Engineer: What is the target, and where is its site?

Analyst: It is an Aeromonas protein of the surface-adhesin E family, possibly just one domain. The site combines strands and loops, with hydrophobic side chains among charged ones.

Engineer: The target sequence is MTYKSLFIGLLAVFLSGCAGVKQDEPLPKGYSLASSNDSMDTYFVKPDSWFYKGNENVRQLEVVKTLKKEDEVEGHKFIAIKTKYVFDCENKNKYTKIPSGFFDNKYAIGKPVVPFPFSSSRWLFAKDGSSEGVMWDVLCVQLMAEVNAKS

The starting design, a 72-residue minibinder, is MEELKAMIEKLKEELKDPDNIRLAKISLKYYLAYPEPEEERDTEEYKEKKKEFDELAEEVNRRYEEWKKANQ

The two are predicted to dock like this:
């Protein structure tokens, strides 16, 4: 079994509202630890709506990366960054990333200390089996199937 | 790979104007937090582009440090 298999299971547990991964400290509501290494911890953050801008065919998930060592940008210290991942469920593996910015707190809550400069997002196509491809499958295929099974 | 190529071109464009060094540093910091998937890092194409990126990152960091000194 690999960390990618554990990662898939963690995401599925997060989407169904169960937390199966042990934590060293309490996490804010809606946060799940997706991975951890020597440089950073990665969290998935449950959005208020899985639908991007109300479109049921476009799903979203926020990802927070918390650095193990504080860093600096534009003279401002930061320890976390946050990015919204957006998935086009009408086209397999199609996704984009919308960065929010750099944060001075562990969980990237509130206003960034350095917002990321505007740029238009490019749509990309994830390779099957990649992290982004797995996220697409979970958010676009598995999430819909789970919702239907519970109705 | 598309994200690495896009960042290379973004940094090259930003470095054309010395007034953009702050923007280039911000772009570099963001990319380093969202690296390419591990599976792609072993290809020869990736290694070649990564070398190009690393050289560009060194230039951004060098110019950024100069900019900081000039604005002390």
């Amino acid at each position: 079994m690999t960390y990618k298999s554990l990662f898939i299971g963690l995401l599925a547990v997060f989407l169904s509202g169960c937390a199966g991964v042990k934590q060293d400290e309490p996490l804010p509501k809606g946060y799940s630890l997706a991975s951890s290494n020597d440089s950073m911890d990665t969290y998935f953050v449950k959005p208020d709506s899985w639908f991007y801008k109300g479109n049921e065919n476009v799903r979203q998930l926020e990802v927070v990366k918390t650095l193990k060592k504080e860093d600096e940008v534009e003279g401002h210290k930061f320890i976390a960054i946050k990015t919204k991942y957006v998935f086009d469920c009408e086209n397999k593996n199609k996704y984009t990333k919308i960065p929010s910015g750099f944060f001075d707190n562990k969980y990237a809550i509130g206003k960034p200390v350095v917002p990321f400069p505007f740029s238009s997002s490019r749509w990309l196509f994830a390779k099957d089996g990649s992290s982004e491809g797995v996220m697409w499958d979970v958010l676009c295929v598995q999430l819909m199937a789970e919702v239907n099974a519970k109705s | 790979m598309e994200e690495l190529k896009a960042m290379i071109e973004k940094l090259k464009e930003e470095l054309k104007d010395p007034d953009n060094i702050r923007l280039a540093k911000i772009s570099l910091k963001y990319y380093l937090a969202y690296p390419e998937p591990e599976e792609e890092r072993d290809t020869e194409e990736y290694k070649e582009k990564k070398k190009e990126f690393d050289e560009l990152a060194e230039e951004v960091n060098r110019r950024y440090e100069e900019w900081k000194k000039a604005n002390q």

How should I read the results?

Analyst: Every structure and binding outcome here comes from computation rather than measurement. The starting design has no reliable predicted placement on the target. Each mutant is made from the running best and compared with it.

Engineer: What does A33V do?

Analyst: It is superior by the score and becomes the running best. The binder now takes a definite pose, with Val33 in its second helix against target Ile81. The two extra methyl groups probably help it reach that hydrophobic surface.

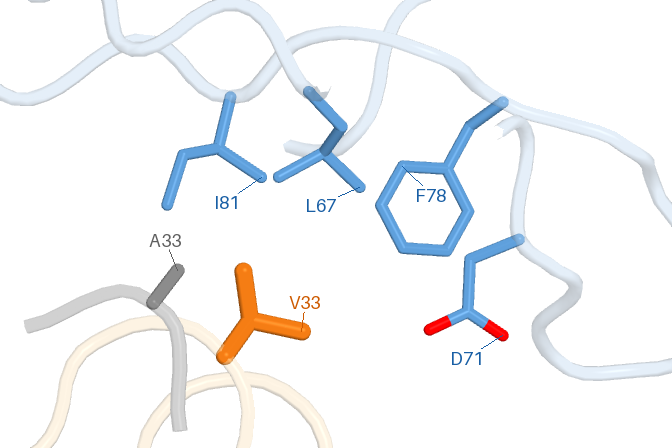
A33V beside target Leu67, Asp71, Phe78 and Ile81, with the old side chain gray, the new one orange and target residues blue. Here and below, any dashes link polar atoms that lie close in one sampled model; the discussion ignores those that don't recur across predictions.

Engineer: And Y64N?

Analyst: By the score it is inferior. Tyr64, in the binder's third helix, only grazes target Glu74, yet the pose becomes uncertain. So faint a contact does not explain the loss.

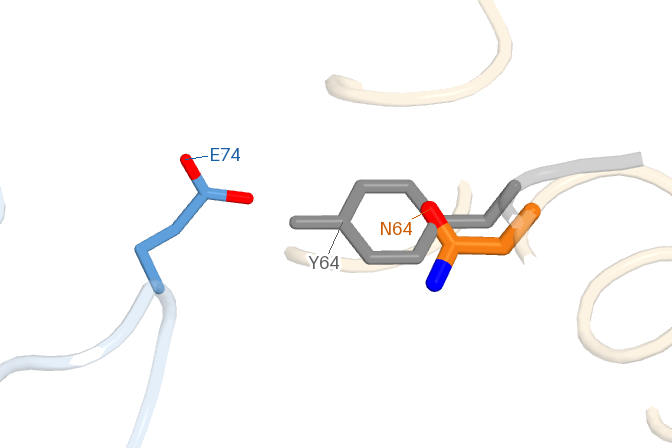
Y64N near target Glu74.

Engineer: What about E9R/R22I/Y30L/V33Y?

Analyst: That mutant is far inferior by the score, with no dependable pose. Binder Glu9 only brushes target Arg122, but binder Arg22 forms a salt bridge with target Glu74, which isoleucine cannot. Binder Tyr30 rests on target Ile81, Pro99 and Phe116 and hydrogen-bonds to Thr83, while leucine has no hydroxyl. Val33 is replaced too, so the blame cannot be assigned.

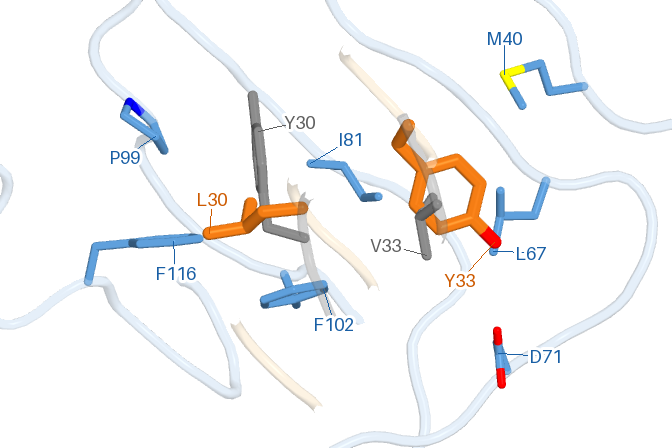
Y30L/V33Y with target Leu67, Ile81, Pro99 and Phe116.

Engineer: How does R22N/K29H/Y30V fare?

Analyst: It is far inferior by the score and cannot be placed reliably. Besides Arg22 and Tyr30, it replaces binder Lys29, which pairs with target Asp71, hydrogen-bonds to the Glu72 backbone and lies against Val73, Phe78 and Phe102. Losing two positive charges beside acidic target residues may contribute.

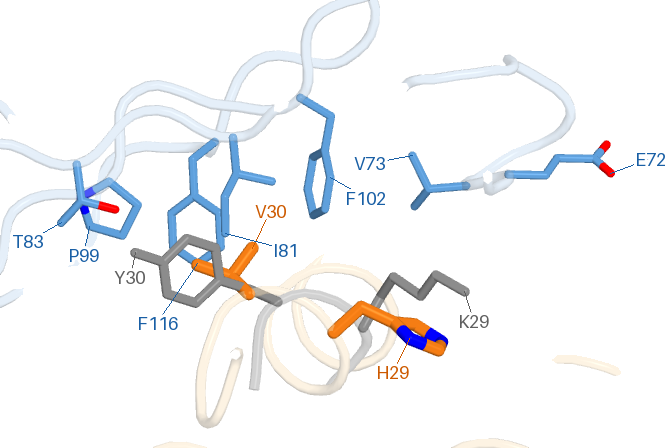
K29H/Y30V laid onto the earlier design's pose, with target Glu72, Val73, Ile81 and Phe116.

Engineer: And E2T/R22K/K29N?

Analyst: This mutant is inferior by the score, and its pose is unresolved. Binder Glu2 only skims target Leu124 and Phe125, and Lys22 retains a positive charge. That makes the short, neutral Asn29 a suspect, though it is not isolated.

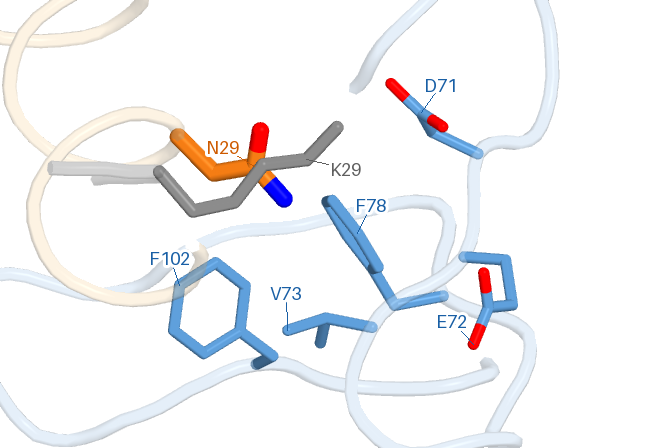
K29N with target Asp71, Glu72, Val73, Phe78 and Phe102.

Engineer: What does Y30V do alone?

Analyst: It is inferior by the score, with no clear placement. Valine lacks both the ring that covers target Ile81, Pro99 and Phe116 and the hydroxyl that reaches Thr83. Hydrophobicity alone seems insufficient here.

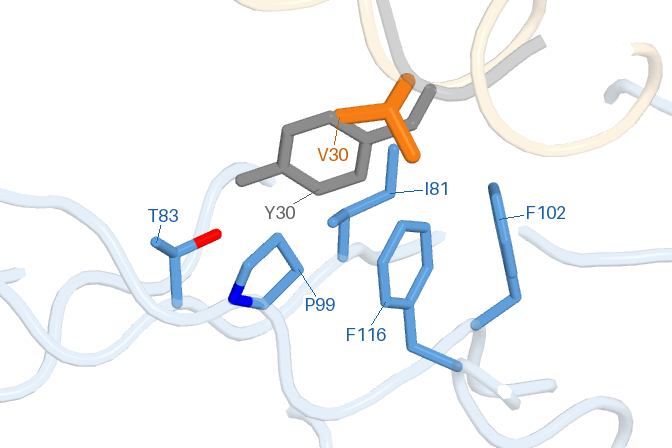
Y30V with target Ile81, Thr83, Pro99 and Phe116.

Engineer: And K29Y alone?

Analyst: By the score it is inferior, and the pose becomes doubtful. Tyrosine could cover hydrophobic surface but cannot form a salt bridge with target Asp71. Lysine probably suits this spot because its hydrocarbon stem lies on the target's aromatic rings while its charged tip meets the acid.

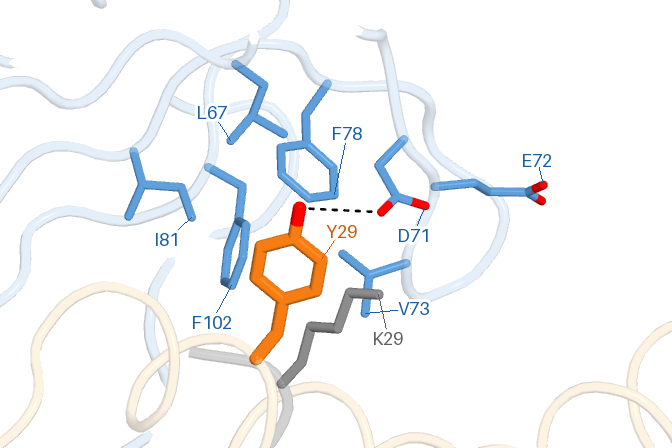
K29Y with target Asp71, Val73, Phe78 and Phe102.

Engineer: What happens with P35A?

Analyst: The mutant is superior by the score, so Ala35 joins Val33 in the running best. Neither proline nor alanine in this binder loop touches the target steadily. However, binder Tyr34 now meets target Lys97, and binder Glu36 pairs with target Lys65. Removing proline's backbone constraint may let those neighbours settle.

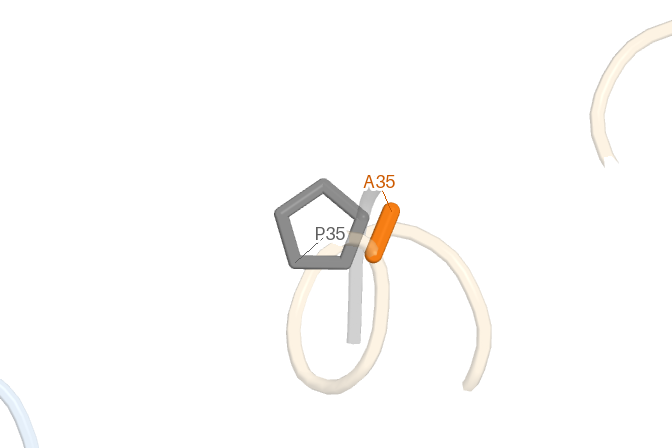
P35A, with no target residue close enough to draw.

Engineer: How about E3Y/E9R/I26F?

Analyst: It is far inferior by the score, without a trustworthy pose. Glu3, in the binder's first helix, hydrogen-bonds to target Tyr95 and pairs with Lys97. Binder Ile26 nestles against target Glu74, Phe102, Phe116 and Pro117, where a ring might crowd. Arg9 also brings positive charge near target Arg122. Any of these could hurt.

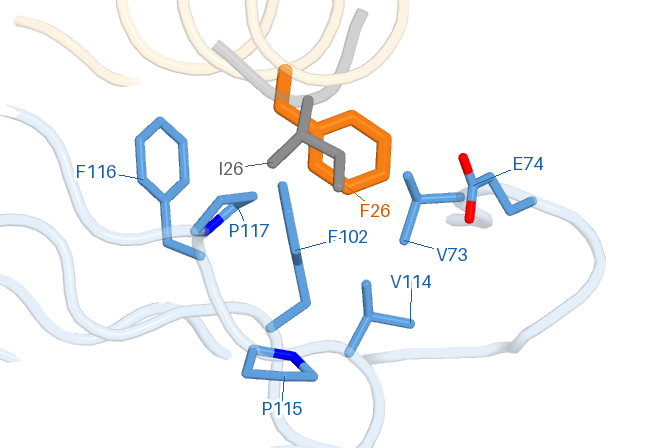
I26F with target Glu74, Phe102, Phe116 and Pro117.

Engineer: And Y30D?

Analyst: It is about level by the score, and Tyr30 stays. Aspartate keeps only the contact with target Phe116, while binder Ala6 gains one with target Leu124. The contacts do not explain why so much loss is tolerated. Tyrosine appears dispensable in this background, which differs from the Y30V test by having Ala35.

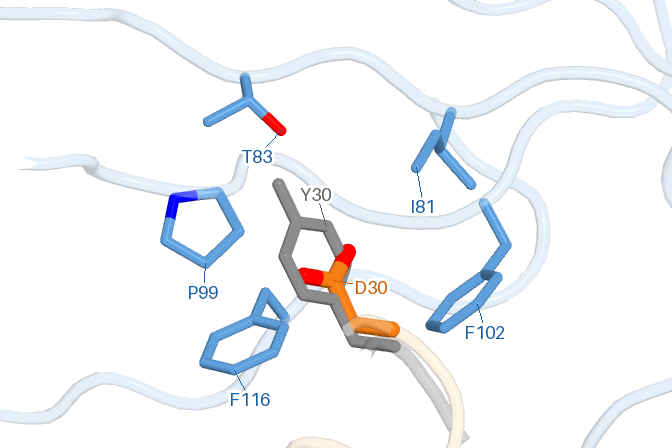
Y30D with target Ile81, Thr83, Pro99, Phe102 and Phe116.

Engineer: What does M1S/L23D/Y34T give?

Analyst: It is superior by the score, and all three mutations enter the running best. Binder position 1 makes no lasting contact either way. Asp23 keeps leucine's contact with target Pro117 but loses Ser119. Thr34 still touches target Lys65 and Ile81, giving up Tyr85 and Lys97. Binder Tyr30 leaves target Phe102, and binder Glu36 loses its salt bridge and approaches the like-charged target Glu132. These losses leave the gain unexplained.

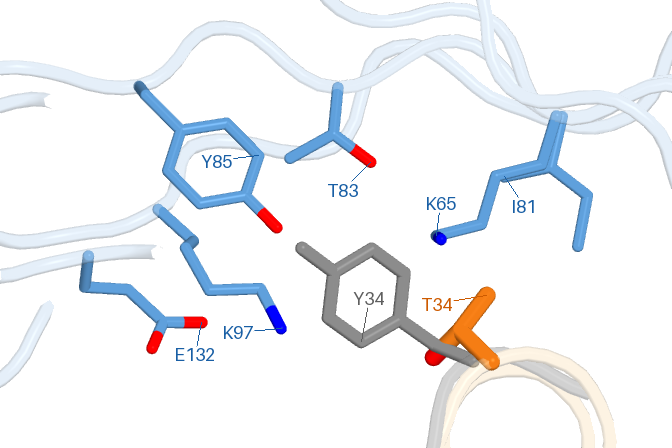
Y34T with target Lys65, Ile81, Tyr85 and Lys97.

Engineer: And E3V?

Analyst: By the score it is inferior. Valine hardly reaches target Tyr95 and Lys97, losing the hydrogen bond, the salt bridge and the contact with Leu124. Those losses seem to outweigh relief from repulsion by target Glu132 and a new contact between binder Ile26 and target Val114.

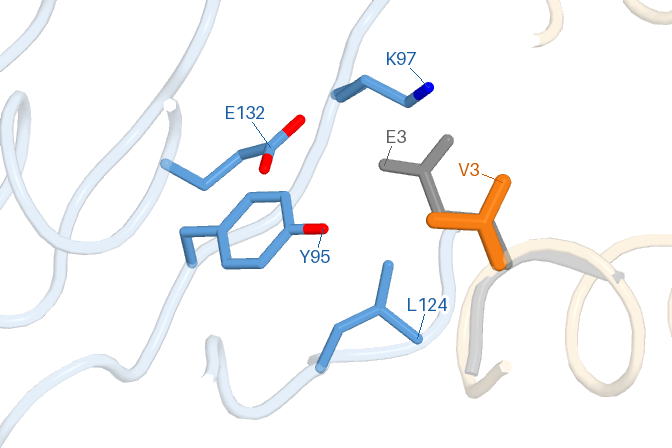
E3V with target Tyr95, Lys97, Leu124 and Glu132.

Engineer: What about A6D/R22Y/Y30E/V33H?

Analyst: That mutant is far inferior by the score. Binder Asp6 gains a salt bridge to target Arg122, and binder His33 a hydrogen bond to target Asp71. But Tyr22 trades the salt bridge with target Glu74 for a hydrogen bond, and Glu30 touches target Phe102 and Phe116 while abandoning Ile81, Pro99 and Thr83. Placing polar groups against hydrophobic surface may cost more than the new bonds repay.

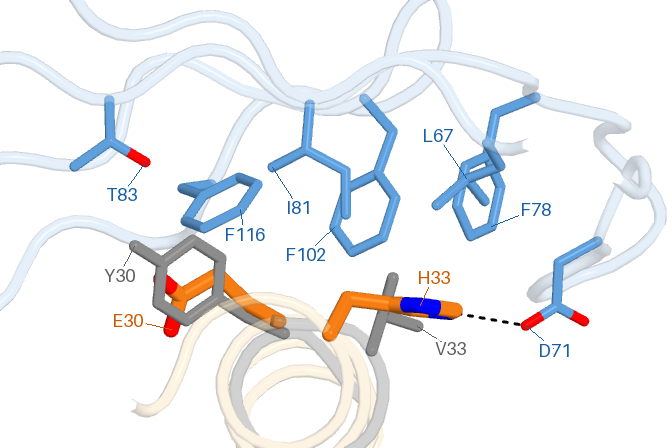
Y30E/V33H with target Leu67, Asp71, Phe78, Ile81 and Phe116.

Engineer: And E9Q/Y30V/Y64N?

Analyst: It is far inferior by the score. Binder Gln9 grazes target Arg122 as glutamate does, and binder Asn64 loses the faint touch on target Glu74. Val30 reaches only target Phe102 and Phe116. Y30V and Y64N are each unfavorable alone, so both plausibly contribute.

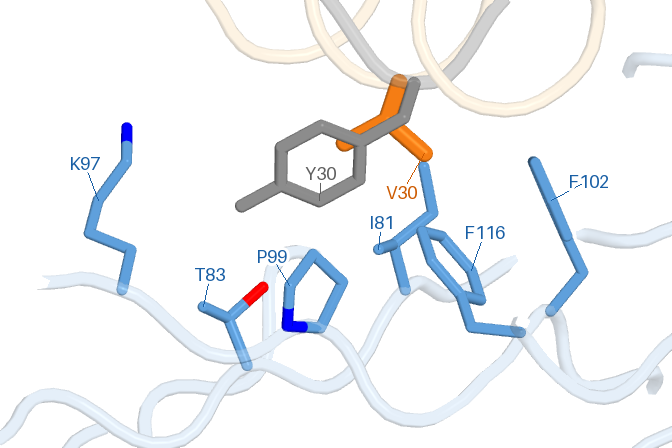
Y30V with target Ile81, Thr83, Pro99, Phe102 and Phe116.

Engineer: How does S27L/T34W/E36S/Y64H compare?

Analyst: By the score it is inferior. Binder Leu27 lies against target Phe116 and Phe118, while Trp34 spreads across the target's strands, hydrogen-bonding to Lys65 and Tyr85. Binder Ser36 bonds to target Lys65, and His64 to target Glu74. Meanwhile, binder Ile26 loses target Phe116, and binder Lys10 loses its bond to target Ser119. The added contacts may come with a less favorable seating of the helices.

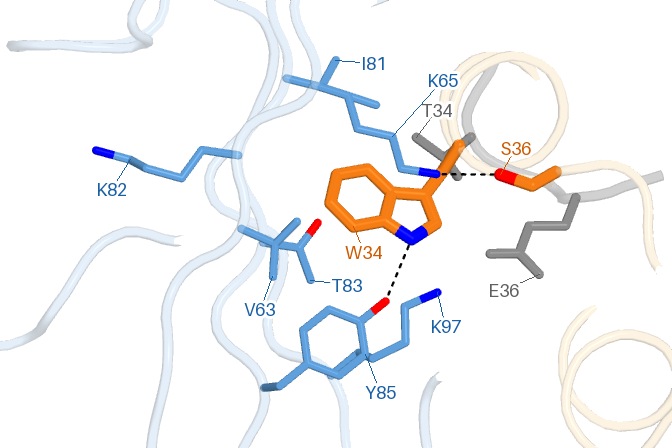
T34W/E36S with target Val63, Lys65, Ile81, Tyr85 and Lys97.

Engineer: And I26L/Y30R/T34W?

Analyst: This mutant is far inferior by the score, and no pose is convincing. It changes the branching at binder position 26, puts a charge at 30 beside target Ile81 and Pro99, and enlarges 34 near target Lys65. Together these may spoil the second helix's fit.

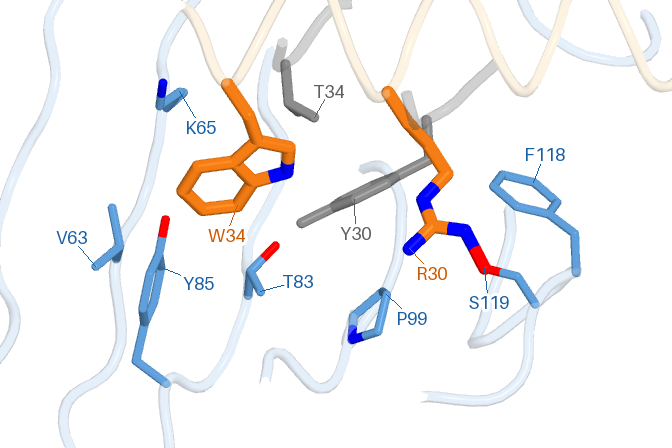
Y30R/T34W with target Lys65, Thr83, Tyr85 and Pro99.

Engineer: What does S27R/K29Y/Y30I do?

Analyst: It is far inferior by the score and has no settled placement. A long cation replaces binder Ser27, which just touches target Phe116, and Tyr30 loses its ring and hydroxyl. K29Y, already unfavorable alone, removes the charge facing target Asp71 and probably accounts for part of the drop.

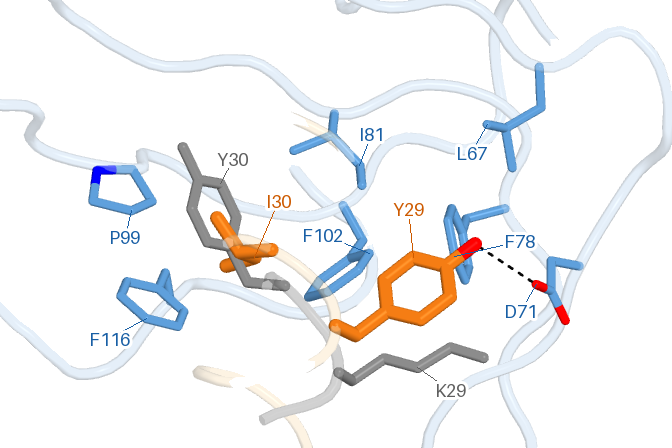
K29Y/Y30I with target Asp71, Phe78, Ile81 and Phe116.

Engineer: And E3N/K5Y/E9Y?

Analyst: By the score it is essentially unchanged, so the running best stands. Binder Asn3 keeps only a hydrogen bond to target Lys97 but avoids repulsion from Glu132. Tyr5 loses lysine's slight contact with target Arg122, whereas Tyr9 leans on that arginine. Target Phe116 swaps binder Ile26 for Lys10 and Ser27. Gains and losses may cancel.

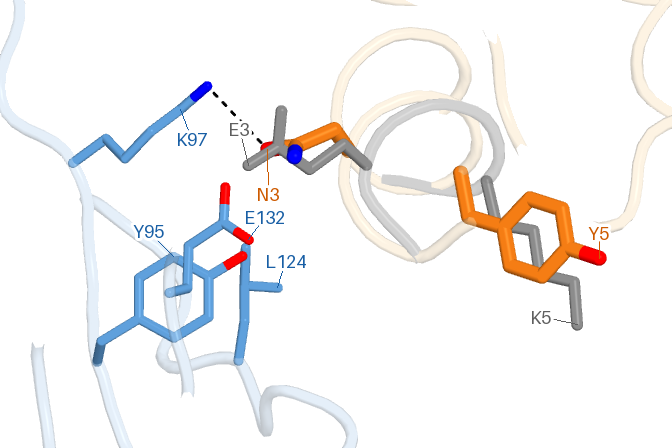
E3N/K5Y with target Tyr95, Lys97, Leu124 and Glu132.

Engineer: What about E3R/E14L/S27N/K47L?

Analyst: It is superior by the score, and all four mutations are kept. Binder Arg3 gives up target Tyr95, Lys97 and Leu124 but turns the repulsion from Glu132 into a salt bridge. Binder Asn27 sits more fully on target Phe116 than serine does. Positions 14 and 47 have no stable target contact before or after. The charge reversal is a plausible cause, though no mutant tests it alone.

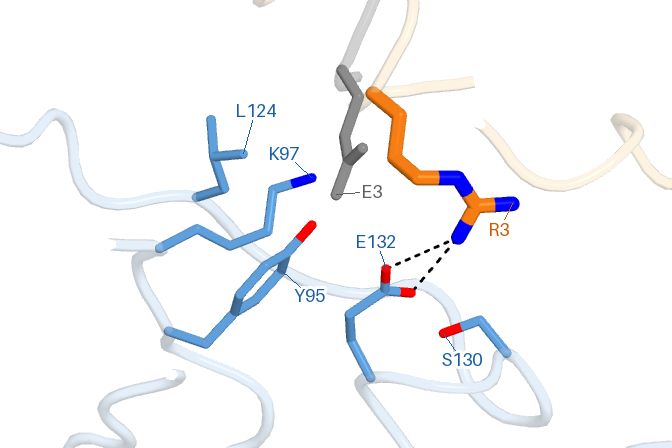
E3R with target Tyr95, Lys97, Leu124, Ser130 and Glu132.

Engineer: Which design is best overall?

Analyst: That last mutant, which is far superior to the start by the score and has a confidently predicted interface. It carries M1S/E3R/E14L/L23D/S27N/A33V/Y34T/P35A/K47L, and its sequence is SERLKAMIEKLKELLKDPDNIRDAKINLKYYLVTAEPEEERDTEEYLEKKKEFDELAEEVNRRYEEWKKANQ

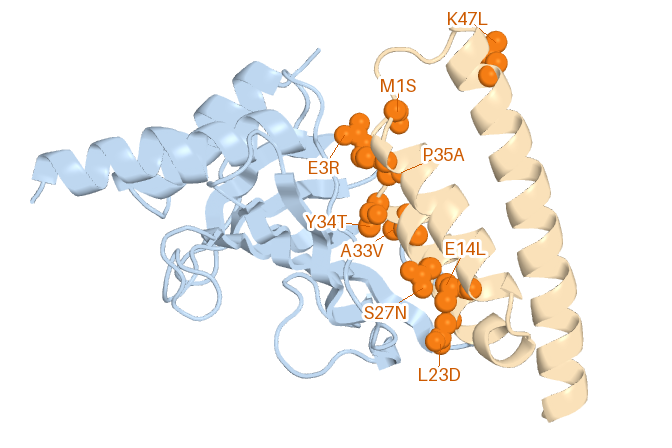
The final complex, with the target pale blue, the binder pale orange and side chains that differ from the start as orange spheres.

Engineer: So what does this target want from a binder?

Analyst: The predictions favor a second helix that covers the hydrophobic patch, with charges matched around it. Binder Ile26 meets target Phe102, Phe116 and Pro117, and Val33 supplies a compact hydrophobic group for target Leu67 and Ile81. Tyr30 spans target Ile81, Pro99 and Phe116 and bonds to Thr83, although aspartate is tolerated there. Long positive side chains at binder positions 22 and 29 face target Glu74 and Asp71, with firmer evidence for Lys29. The smaller Asp23, Asn27 and Thr34 complete this face.

On the binder's first helix, position 3 appears to need a polar group that finds a partner, as arginine does with target Glu132. Binder Glu2, Ala6 and Glu9 meet target Phe125, Leu124 and Arg122, respectively. In the binder's loop, alanine is favored over proline at 35, while Glu36 and Glu40 reach target Ser131 and Lys127.

The predictions argue against valine at binder positions 3 or 30, tyrosine at 29 and asparagine at 64. They also discourage replacing several second-helix contacts with bulkier or more polar groups at once, since extra contacts alone do not ensure better predicted binding.